# Fitting an antibody to a PadR protein surface

How can a binder cover a surface where charged side chains lie among oily ones? Burying hydrocarbon is generally favorable, but a charge stripped of water needs a partner. The target posing this problem is a transcription regulator PadR N-terminal domain-containing protein from Actinomycetes.

Target sequence: MQQLGRIGRATVDVLTVLLDSDQPRWGLEIIKLTGRPSGSVYPLLDRLEQAGWATSSWDDASDRRGPRRRMYRLTAEGATEARRVCARAAERSPSWRPSSSQVAQ

Starting antibody Fv: VH: QVQLVQSGAEVKKPGSSVKVSCKASGYSFSFDVIHWVRQAPGQGLEWMGEIILIRGYTDYNQRFKGRVTITADESTSTAYMELSSLRSEDTAVYYCARPDFSSGLGFLIWGQGTLVTVSS VL: DIVMTQTPLSLSVTPGQPASISCRSSQSLLFDDGYYLLHWYLQKPGQSPQLLIYEASNRASGVPDRFSGSGSGTDFTLKISRVEAEDVGVYYCMQSLDTPYTFGQGTKLEIK

Backbone model:
């Protein structure tokens, strides 16, 4: 698993959402729960996956109509590091909220 | 089973405020989004705003900006919607609702509704 | 804001006959490359709304298969293949693509 270098607030928000459930999350769910636009969230998910922090899979076991959803989860190593990263961010900003990009709309 | 139970009906005077509660059970409240929707008598549904509980982020319909405040208390699994400077046209049934993320943010679970009557 | 327009605003249907309700949005409800964030609700008299159809064409759990949804882009349809007495109420479409989330005006369904 590769280190990510500098970890911004958007990455912390995505990691927090992925840590919050042991079930894979659809991209729409991550976008909604972080309050961040898809144009920010998808590149972060791609970077996390390329660095070995996250994996994705397709939801094939469904009678739902429409295209398959790409589901994301943290790897075991990614979850360990994500907890460390998110704990450090909470120490600096105890009542932290997601970035205000959604609020600016 | 997930349920949303709202506070009881209220009668208010114009110019006052009302605070409606929405208690969640069956799941951790801190991992959820709560929406507020109102319905004036004989009228359609109108989205008022939301709170994303994991982050405490709120988003409001501009029609209500400045009069609506949505909050939550994770220790009691309860969301609140406060509407200030009440007018007679604010007479409505107020609903809280929870989305289902597997259904594209469709509102799967609804509270029973709270009638707020604003009479002069 | 995304404007949602339902037609008709009321229906009177003989039991056992089909019904069809149209919902049109002021802009495409496409999310990514294939997901339409359009949902249908039924509000029975004196009750809270209940989710019938999600993502244009998927029935919510417990919804009878006489209910079906279709459509894409800006044009969506809810169909009831054989109307029953328990189907009376007001039907709403809603978009969840952008805030504020918006509903159609509602379609009241009554039994003749």
């Amino acid at each position: 698993m590769q280190q990510l270098g500098r970890i911004g607030r958007a990455t912390v928000d995505v990691l927090t959402v992925l840590l919050d459930s042991d079930q894979p999350r659809w991209g729409l769910e991550i976008i909604k729960l972080t309050g961040r636009p898809s144009g920010s969230v998808y590149p972060l998910l791609d970077r996390l996956e390329q660095a070995g922090w996250a994996t994705s899979s397709w939801d094939d076991a469904s009678d739902r109509r429409g295209p398959r959803r790409r589901m994301y989860r943290l790897t075991a190593e990614g979850a360990t590091e994500a907890r460390r990263v998110c704990a450090r961010a909470a120490e600096r900003s105890p009542s932290w909220r997601p970035s205000s990009s959604q609020v600016a709309q | 089973q997930v349920q949303l139970v709202q506070s009881g009906a209220e009668v208010k005077k114009p110019g006052s405020s009302v605070k409606v509660s929405c208690k969640a059970s069956g799941y951790s409240f801190s991992f959820d989004v709560i929406h507020w929707v109102r319905q004036a008598p004989g009228q359609g549904l109108e989205w008022m705003g939301e709170i994303i509980l994991i982050r405490g982020y709120t988003d409001y319909n501009q029609r209500f900006k400045g009069r609506v405040t949505i909050t939550a208390d994770e220790s009691t699994s309860t969301a609140y919607m406060e509407l200030s400077s009440l007018r007679s046209e604010d007479t409505a049934v107020y609903y809280c609702a929870r989305p289902d993320f597997s259904s594209g943010l469709g509102f799967l679970i609804w509270g029973q509704g709270t009638l707020v009557t604003v009479s002069s | 804001d995304i404007v949602m327009t339902q037609t008709p605003l009321s229906l009177s249907v003989t039991p056992g006959q089909p019904a069809s309700i149209s919902c049109r949005s002021s802009q495409s409800l496409l999310f990514d490359d294939g997901y339409y964030l359009l949902h249908w609700y039924l509000q029975k008299p004196g009750q809270s709304p209940q989710l019938l159809i999600y993502e244009a064409s998927n029935r919510a759990s417990g919804v009878p298969d006489r209910f079906s949804g279709s459509g894409s882009g800006t044009d969506f349809t809810l169909k009831i293949s054989r109307v029953e007495a328990e189907d009376v109420g007001v039907y709403y479409c809603m978009q969840s693509l952008d805030t504020p989330y918006t509903f159609g005006q509602g379609t009241k369904l009554e039994i003749k």

All structures and binding outcomes here are computed predictions, and none comes from an experiment. Binder residues are marked HC (heavy chain) or LC (light chain), and unmarked residues belong to the target. Numbering is sequential along each chain. Each candidate is made from, and compared with, the parent: the best design so far.

## Charge pairs in CDR-H2

Q: HC E50 forms a salt bridge with target K32. What does the shorter acid of HC E50D do?

A: It brings a large predicted loss. No reliable pose emerges, so the new contacts are unknown. Aspartate may be too short to reach the lysine.

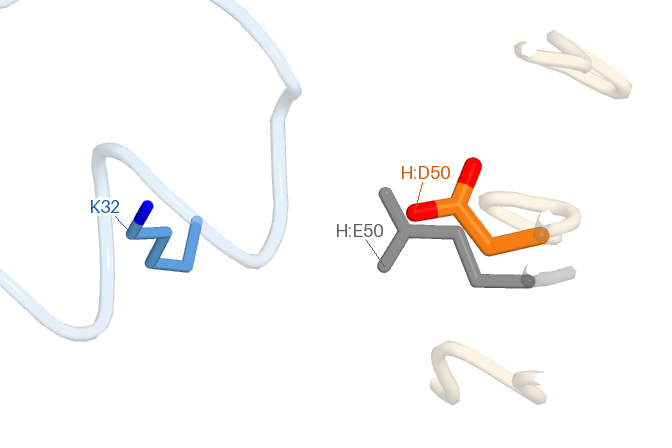
HC E50D beside target K32, with the old side chain gray, the new one orange and target residues blue. Only one of the repeated predictions is pictured each time, with dashes for its possible hydrogen bonds; the text counts only contacts that most of the models share.

Q: HC R55 pairs with target D13. What follows when HC R55G removes the side chain?

A: Predicted binding weakens. Glycine makes no lasting contact, the pose shifts, and both the HC E50 bridge to K32 and HC I54 packing on D20 disappear. A side chain here probably helps seat the loop.

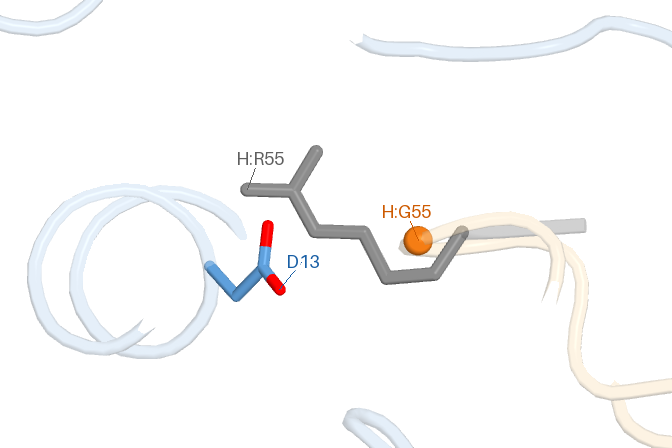
HC R55G near target D13, with the old binder overlaid on the new pose.

## The light-chain loops

Q: HC contacts aside, LC G34 in CDR-L1 just grazes target P67. How does LC G34W fare?

A: The candidate shows a predicted loss. Tryptophan rests against P67, but neighboring LC Y35 loses its hydrogen bond to the R69 backbone. The added bulk may disturb that neighbor's fit.

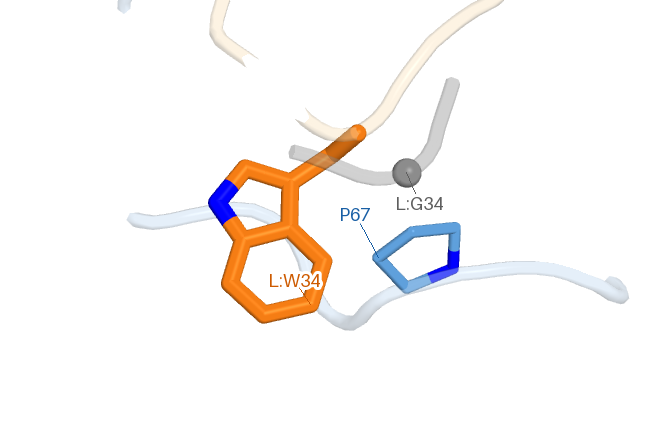
LC G34W beside target P67.

Q: LC Y101 in CDR-L3 hydrogen-bonds to target K32. What is the effect of LC Y101H?

A: Predicted binding is about level, and the starting design remains the parent. Histidine keeps the bond, which may be enough here, although the pose shifts, LC D32 stops packing against Y42 and LC Y35 loses its bond to the R69 backbone.

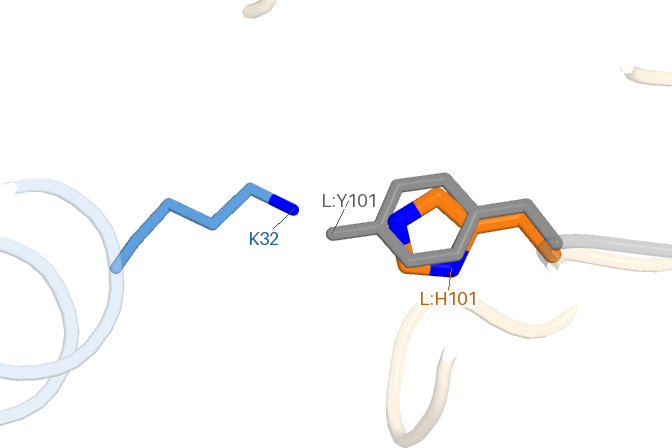
LC Y101H beside target K32.

## CDR-H2 against the helices

Q: HC R55 bridges to target D13, while HC Y57 has no consistent contact. What happens with HC R55F and HC Y57K together?

A: The pair gives a predicted gain and becomes the parent. HC F55 lies against D13, T16, V17, L33 and T34, while HC K57 touches G35 and hydrogen-bonds to its backbone. Broad aromatic packing may outweigh the salt bridge, but neither replacement can be credited alone.

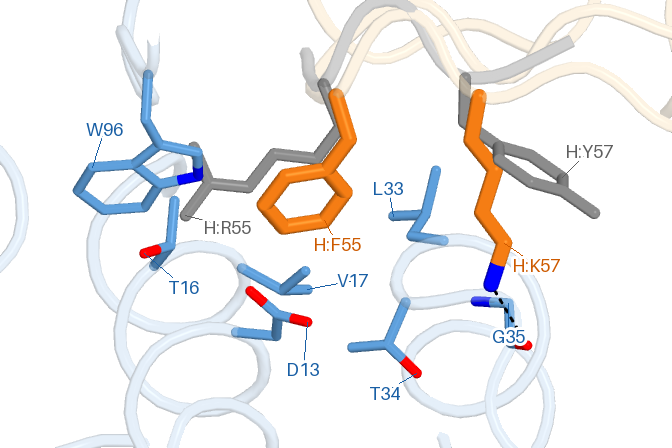
HC R55F and HC Y57K with target D13, T16, V17, L33, T34 and G35.

Q: HC I52 sits against target L33. How does HC I52E compare?

A: The result is a predicted loss. Glutamate still meets L33, and the loop gains backbone bonds to W96, but the HC K57 bond to G35 and the LC E55 bridge to R64 are among the contacts lost. Placing a charge against leucine is probably costly.

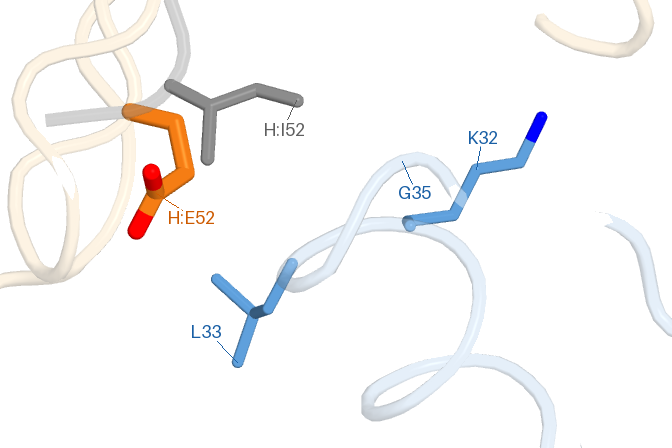
HC I52E with target K32, L33 and G35.

## The heavy chain around target K32

Q: HC P99 in CDR-H3 makes no sustained contact with the target. What does HC P99L change?

A: A predicted gain follows, and this replacement is carried forward. Leucine packs against K32, while HC V33 draws back from it. The leucine plausibly offers better cover for the lysine's hydrocarbon stem.

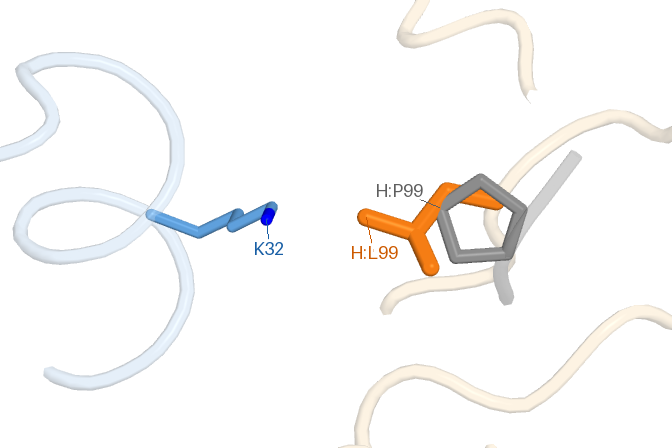
HC P99L beside target K32.

Q: HC F101 in CDR-H3 covers target E29, K32 and L33. What comes of HC F101R?

A: The predicted loss is large. Arginine forms a salt bridge with E29 but comes close to positively charged R25, and the HC E50 bridge to K32 and LC D32 bond to Y42 vanish. Repulsion and lost aromatic packing probably outweigh the new charge pair.

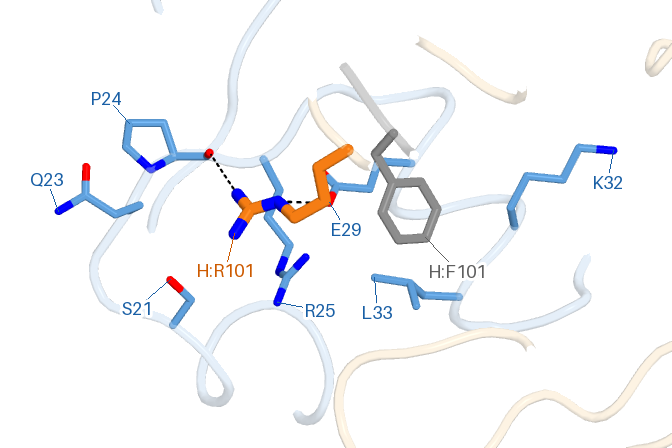
HC F101R with target R25, E29, K32 and L33.

Q: HC V33 in CDR-H1 now only brushes target K32 and L33, and HC G56 in CDR-H2 has no stable contact. How do HC V33W and HC G56T fare together?

A: Predicted binding falls sharply. Tryptophan packs against K32 and L33, and threonine skims R97. The shifted pose gains hydrogen bonds elsewhere, but K32 loses HC E50, HC L99 and HC F101. Crowding by tryptophan is plausible, though losing glycine's flexibility could also matter.

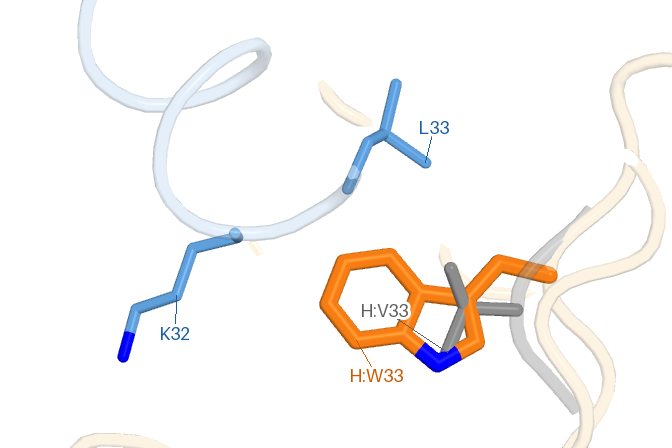
HC V33W with target K32 and L33.

## CDR-L1 against the target loops

Q: LC Y35 lies against target W26, P67 and R69 and hydrogen-bonds to the R68 backbone. What does LC Y35K do?

A: It produces a predicted loss. Lysine still touches W26 and P67 and bonds to the P67 backbone, but the R68 and R69 contacts go, and LC D32 trades Y42 for S38. A flat ring probably fills this space better than a flexible chain.

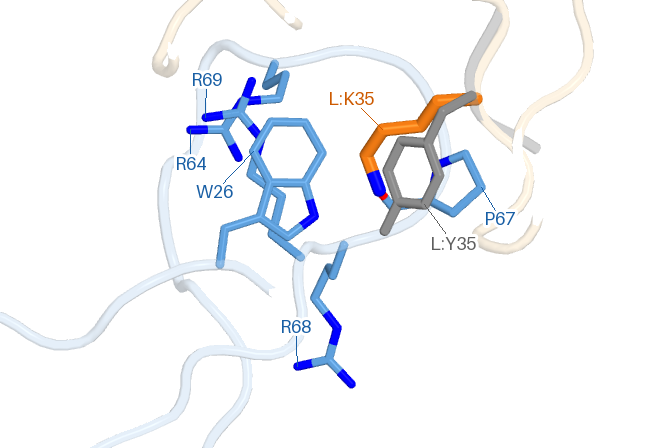
LC Y35K with target W26, P67, R68 and R69.

## Along CDR-H2

Q: HC L53 has no persistent target contact. What is the effect of HC L53P?

A: The model predicts a loss. Proline makes no lasting contact either, but neighboring HC I54 leaves T16 and V17, which HC F31 now touches. Proline's constrained backbone may reshape the loop.

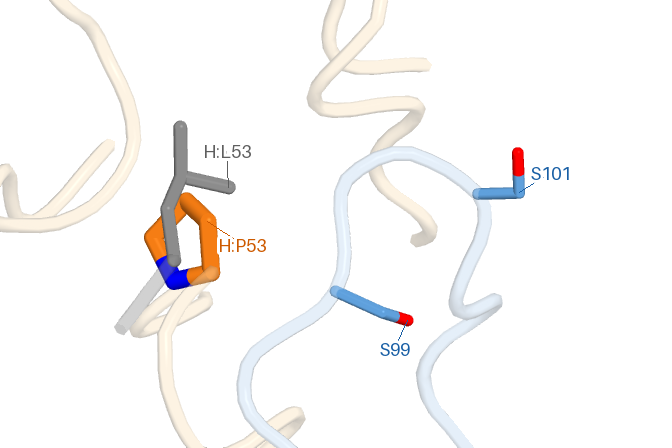
HC L53P with target S99 and S101.

Q: HC E50 pairs with target K32, and HC K57 now only grazes T34 and G35. What follows from HC E50R with HC K57Q?

A: This candidate suffers a large predicted loss. The salt bridge is gone, arginine merely brushes G35, and glutamine scarcely reaches T34. Charge reversal is the likelier cause, given the sensitivity seen with HC E50D, but the two replacements are not separated.

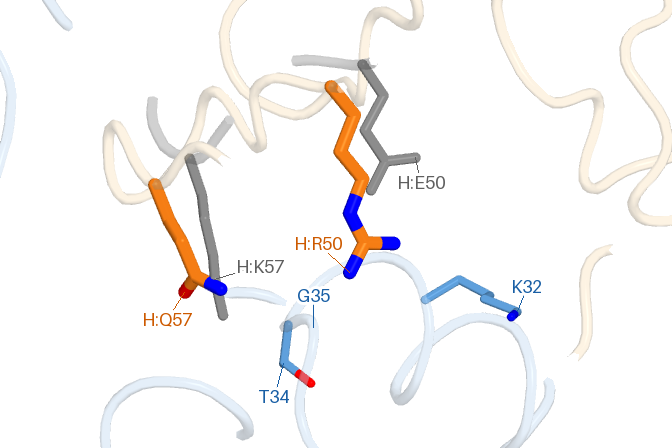
HC E50R and HC K57Q with target K32, T34 and G35.

## Hydrogen bonds to target R69 and Y42

Q: HC S102 bonds through its backbone to target R69, while LC D32 touches and hydrogen-bonds to Y42. What do HC S102Q and LC D32V do together?

A: There is no clear predicted change, so the parent stays. Glutamine keeps the backbone bond and adds a side-chain bond to R69. Valine only skims S38 and Y42, but LC D33 takes over the Y42 contacts, which may compensate.

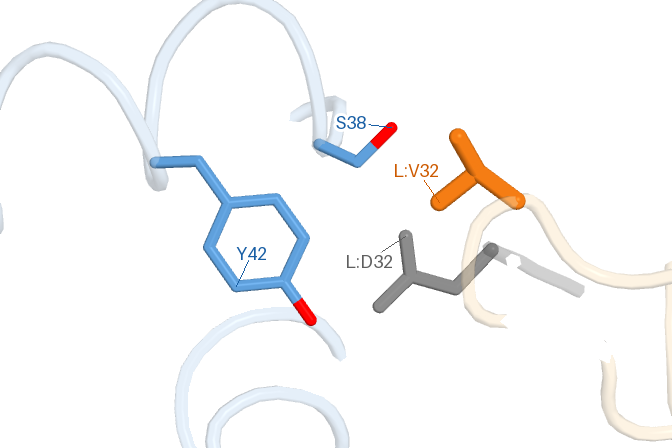
LC D32V with target S38 and Y42.

## The tip of CDR-H2

Q: HC I54 nestles against target T16, V17 and D20. How does the smaller, more polar HC I54T fare?

A: A predicted loss results. Threonine gives up that packing and makes only glancing contact with L33 and R97. It probably offers too little nonpolar surface.

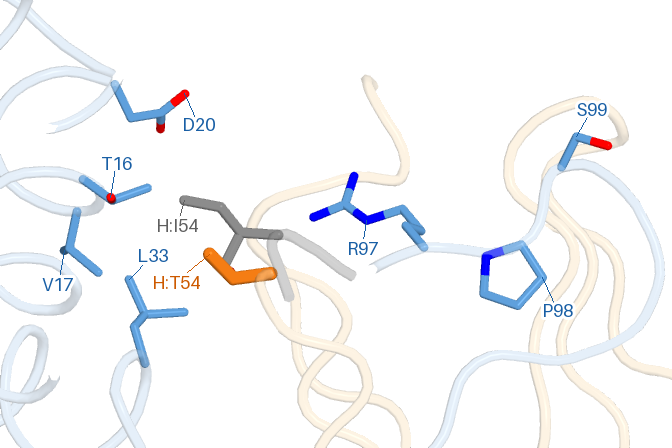
HC I54T with target T16, V17, D20, L33 and R97.

Q: What if HC I54F puts a ring in place of the same isoleucine, against T16, V17 and D20?

A: This too is a predicted loss. Phenylalanine keeps T16 and gains packing and a backbone bond with R97, but leaves V17 and D20. Together with the threonine result, this suggests that shape matters alongside hydrophobicity.

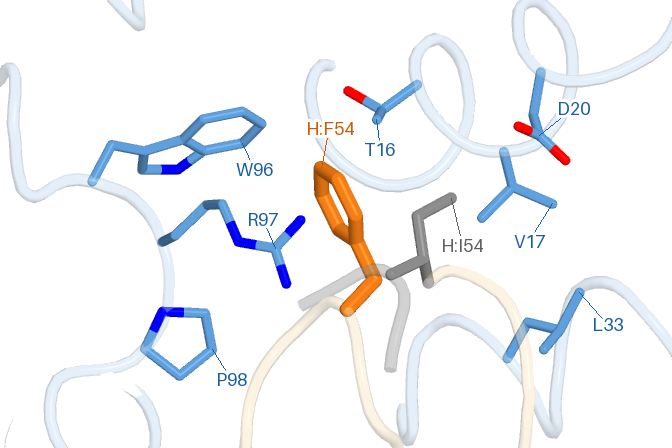
HC I54F with target T16, V17, D20 and R97.

Q: HC F55 covers target D13, T16, V17, L33 and T34, and HC K57 lightly touches T34 and G35. What happens when HC F55R and HC K57Y restore the starting residues?

A: The reversal brings a large predicted loss. In a shifted pose, arginine regains the D13 bridge and bonds to the T34 backbone, but sits near positively charged R36. Tyrosine finds no steady partner. Narrower packing and repulsion may explain the loss, though again the pair changes together.

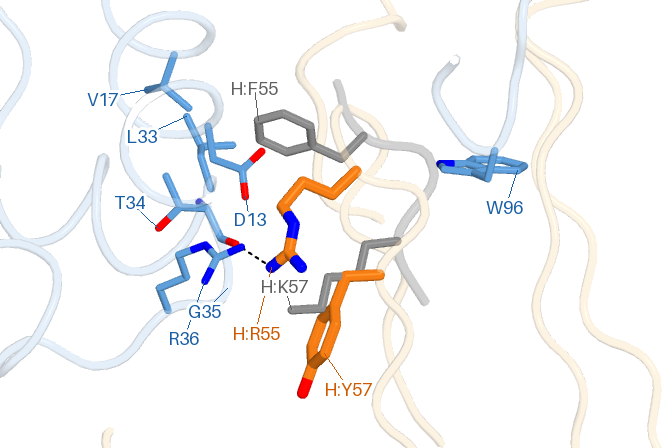
HC F55R and HC K57Y with target D13, V17, L33, T34, G35 and R36.

## The whole interface

The best design carries HC R55F, HC Y57K and HC P99L. It shows a large predicted gain over the start, with a confidently modelled interface.

Final sequence: VH: QVQLVQSGAEVKKPGSSVKVSCKASGYSFSFDVIHWVRQAPGQGLEWMGEIILIFGKTDYNQRFKGRVTITADESTSTAYMELSSLRSEDTAVYYCARLDFSSGLGFLIWGQGTLVTVSS VL: DIVMTQTPLSLSVTPGQPASISCRSSQSLLFDDGYYLLHWYLQKPGQSPQLLIYEASNRASGVPDRFSGSGSGTDFTLKISRVEAEDVGVYYCMQSLDTPYTFGQGTKLEIK

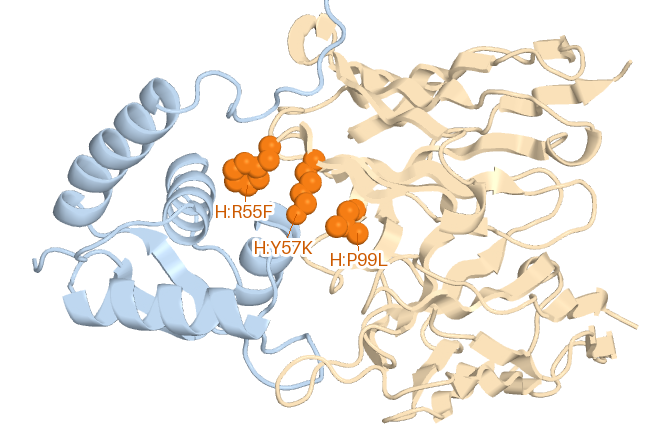
The final complex, with the target pale blue, the binder pale orange and side chains that differ from the start as orange spheres.

The predictions favor a binder that surrounds target K32. Glutamate at HC 50 pairs with its charge, tyrosine or histidine at LC 101 supplies a hydrogen bond, and HC L99, HC F101 and HC L105 provide nonpolar cover.

On the adjoining helical surface, they favor hydrophobic side chains of fitting shape: isoleucine at HC 52 and HC 54, and phenylalanine at HC 55, tested only alongside lysine at HC 57. Against target W26 and the P67 to R69 loop, they prefer tyrosine to lysine at LC 35. HC 102 and LC 32 appear more tolerant, at least when changed together.

The predictions disfavor shortening the acid at HC 50, putting charges in place of the packing residues, and placing glycine at HC 55 or proline at HC 53. Tryptophan at LC 34 also fares poorly, as do the paired replacements containing tryptophan at HC 33 or arginine at HC 50. At this site, a new salt bridge or hydrogen bond is not expected to repay disturbed packing or the loss of target K32's charge partner.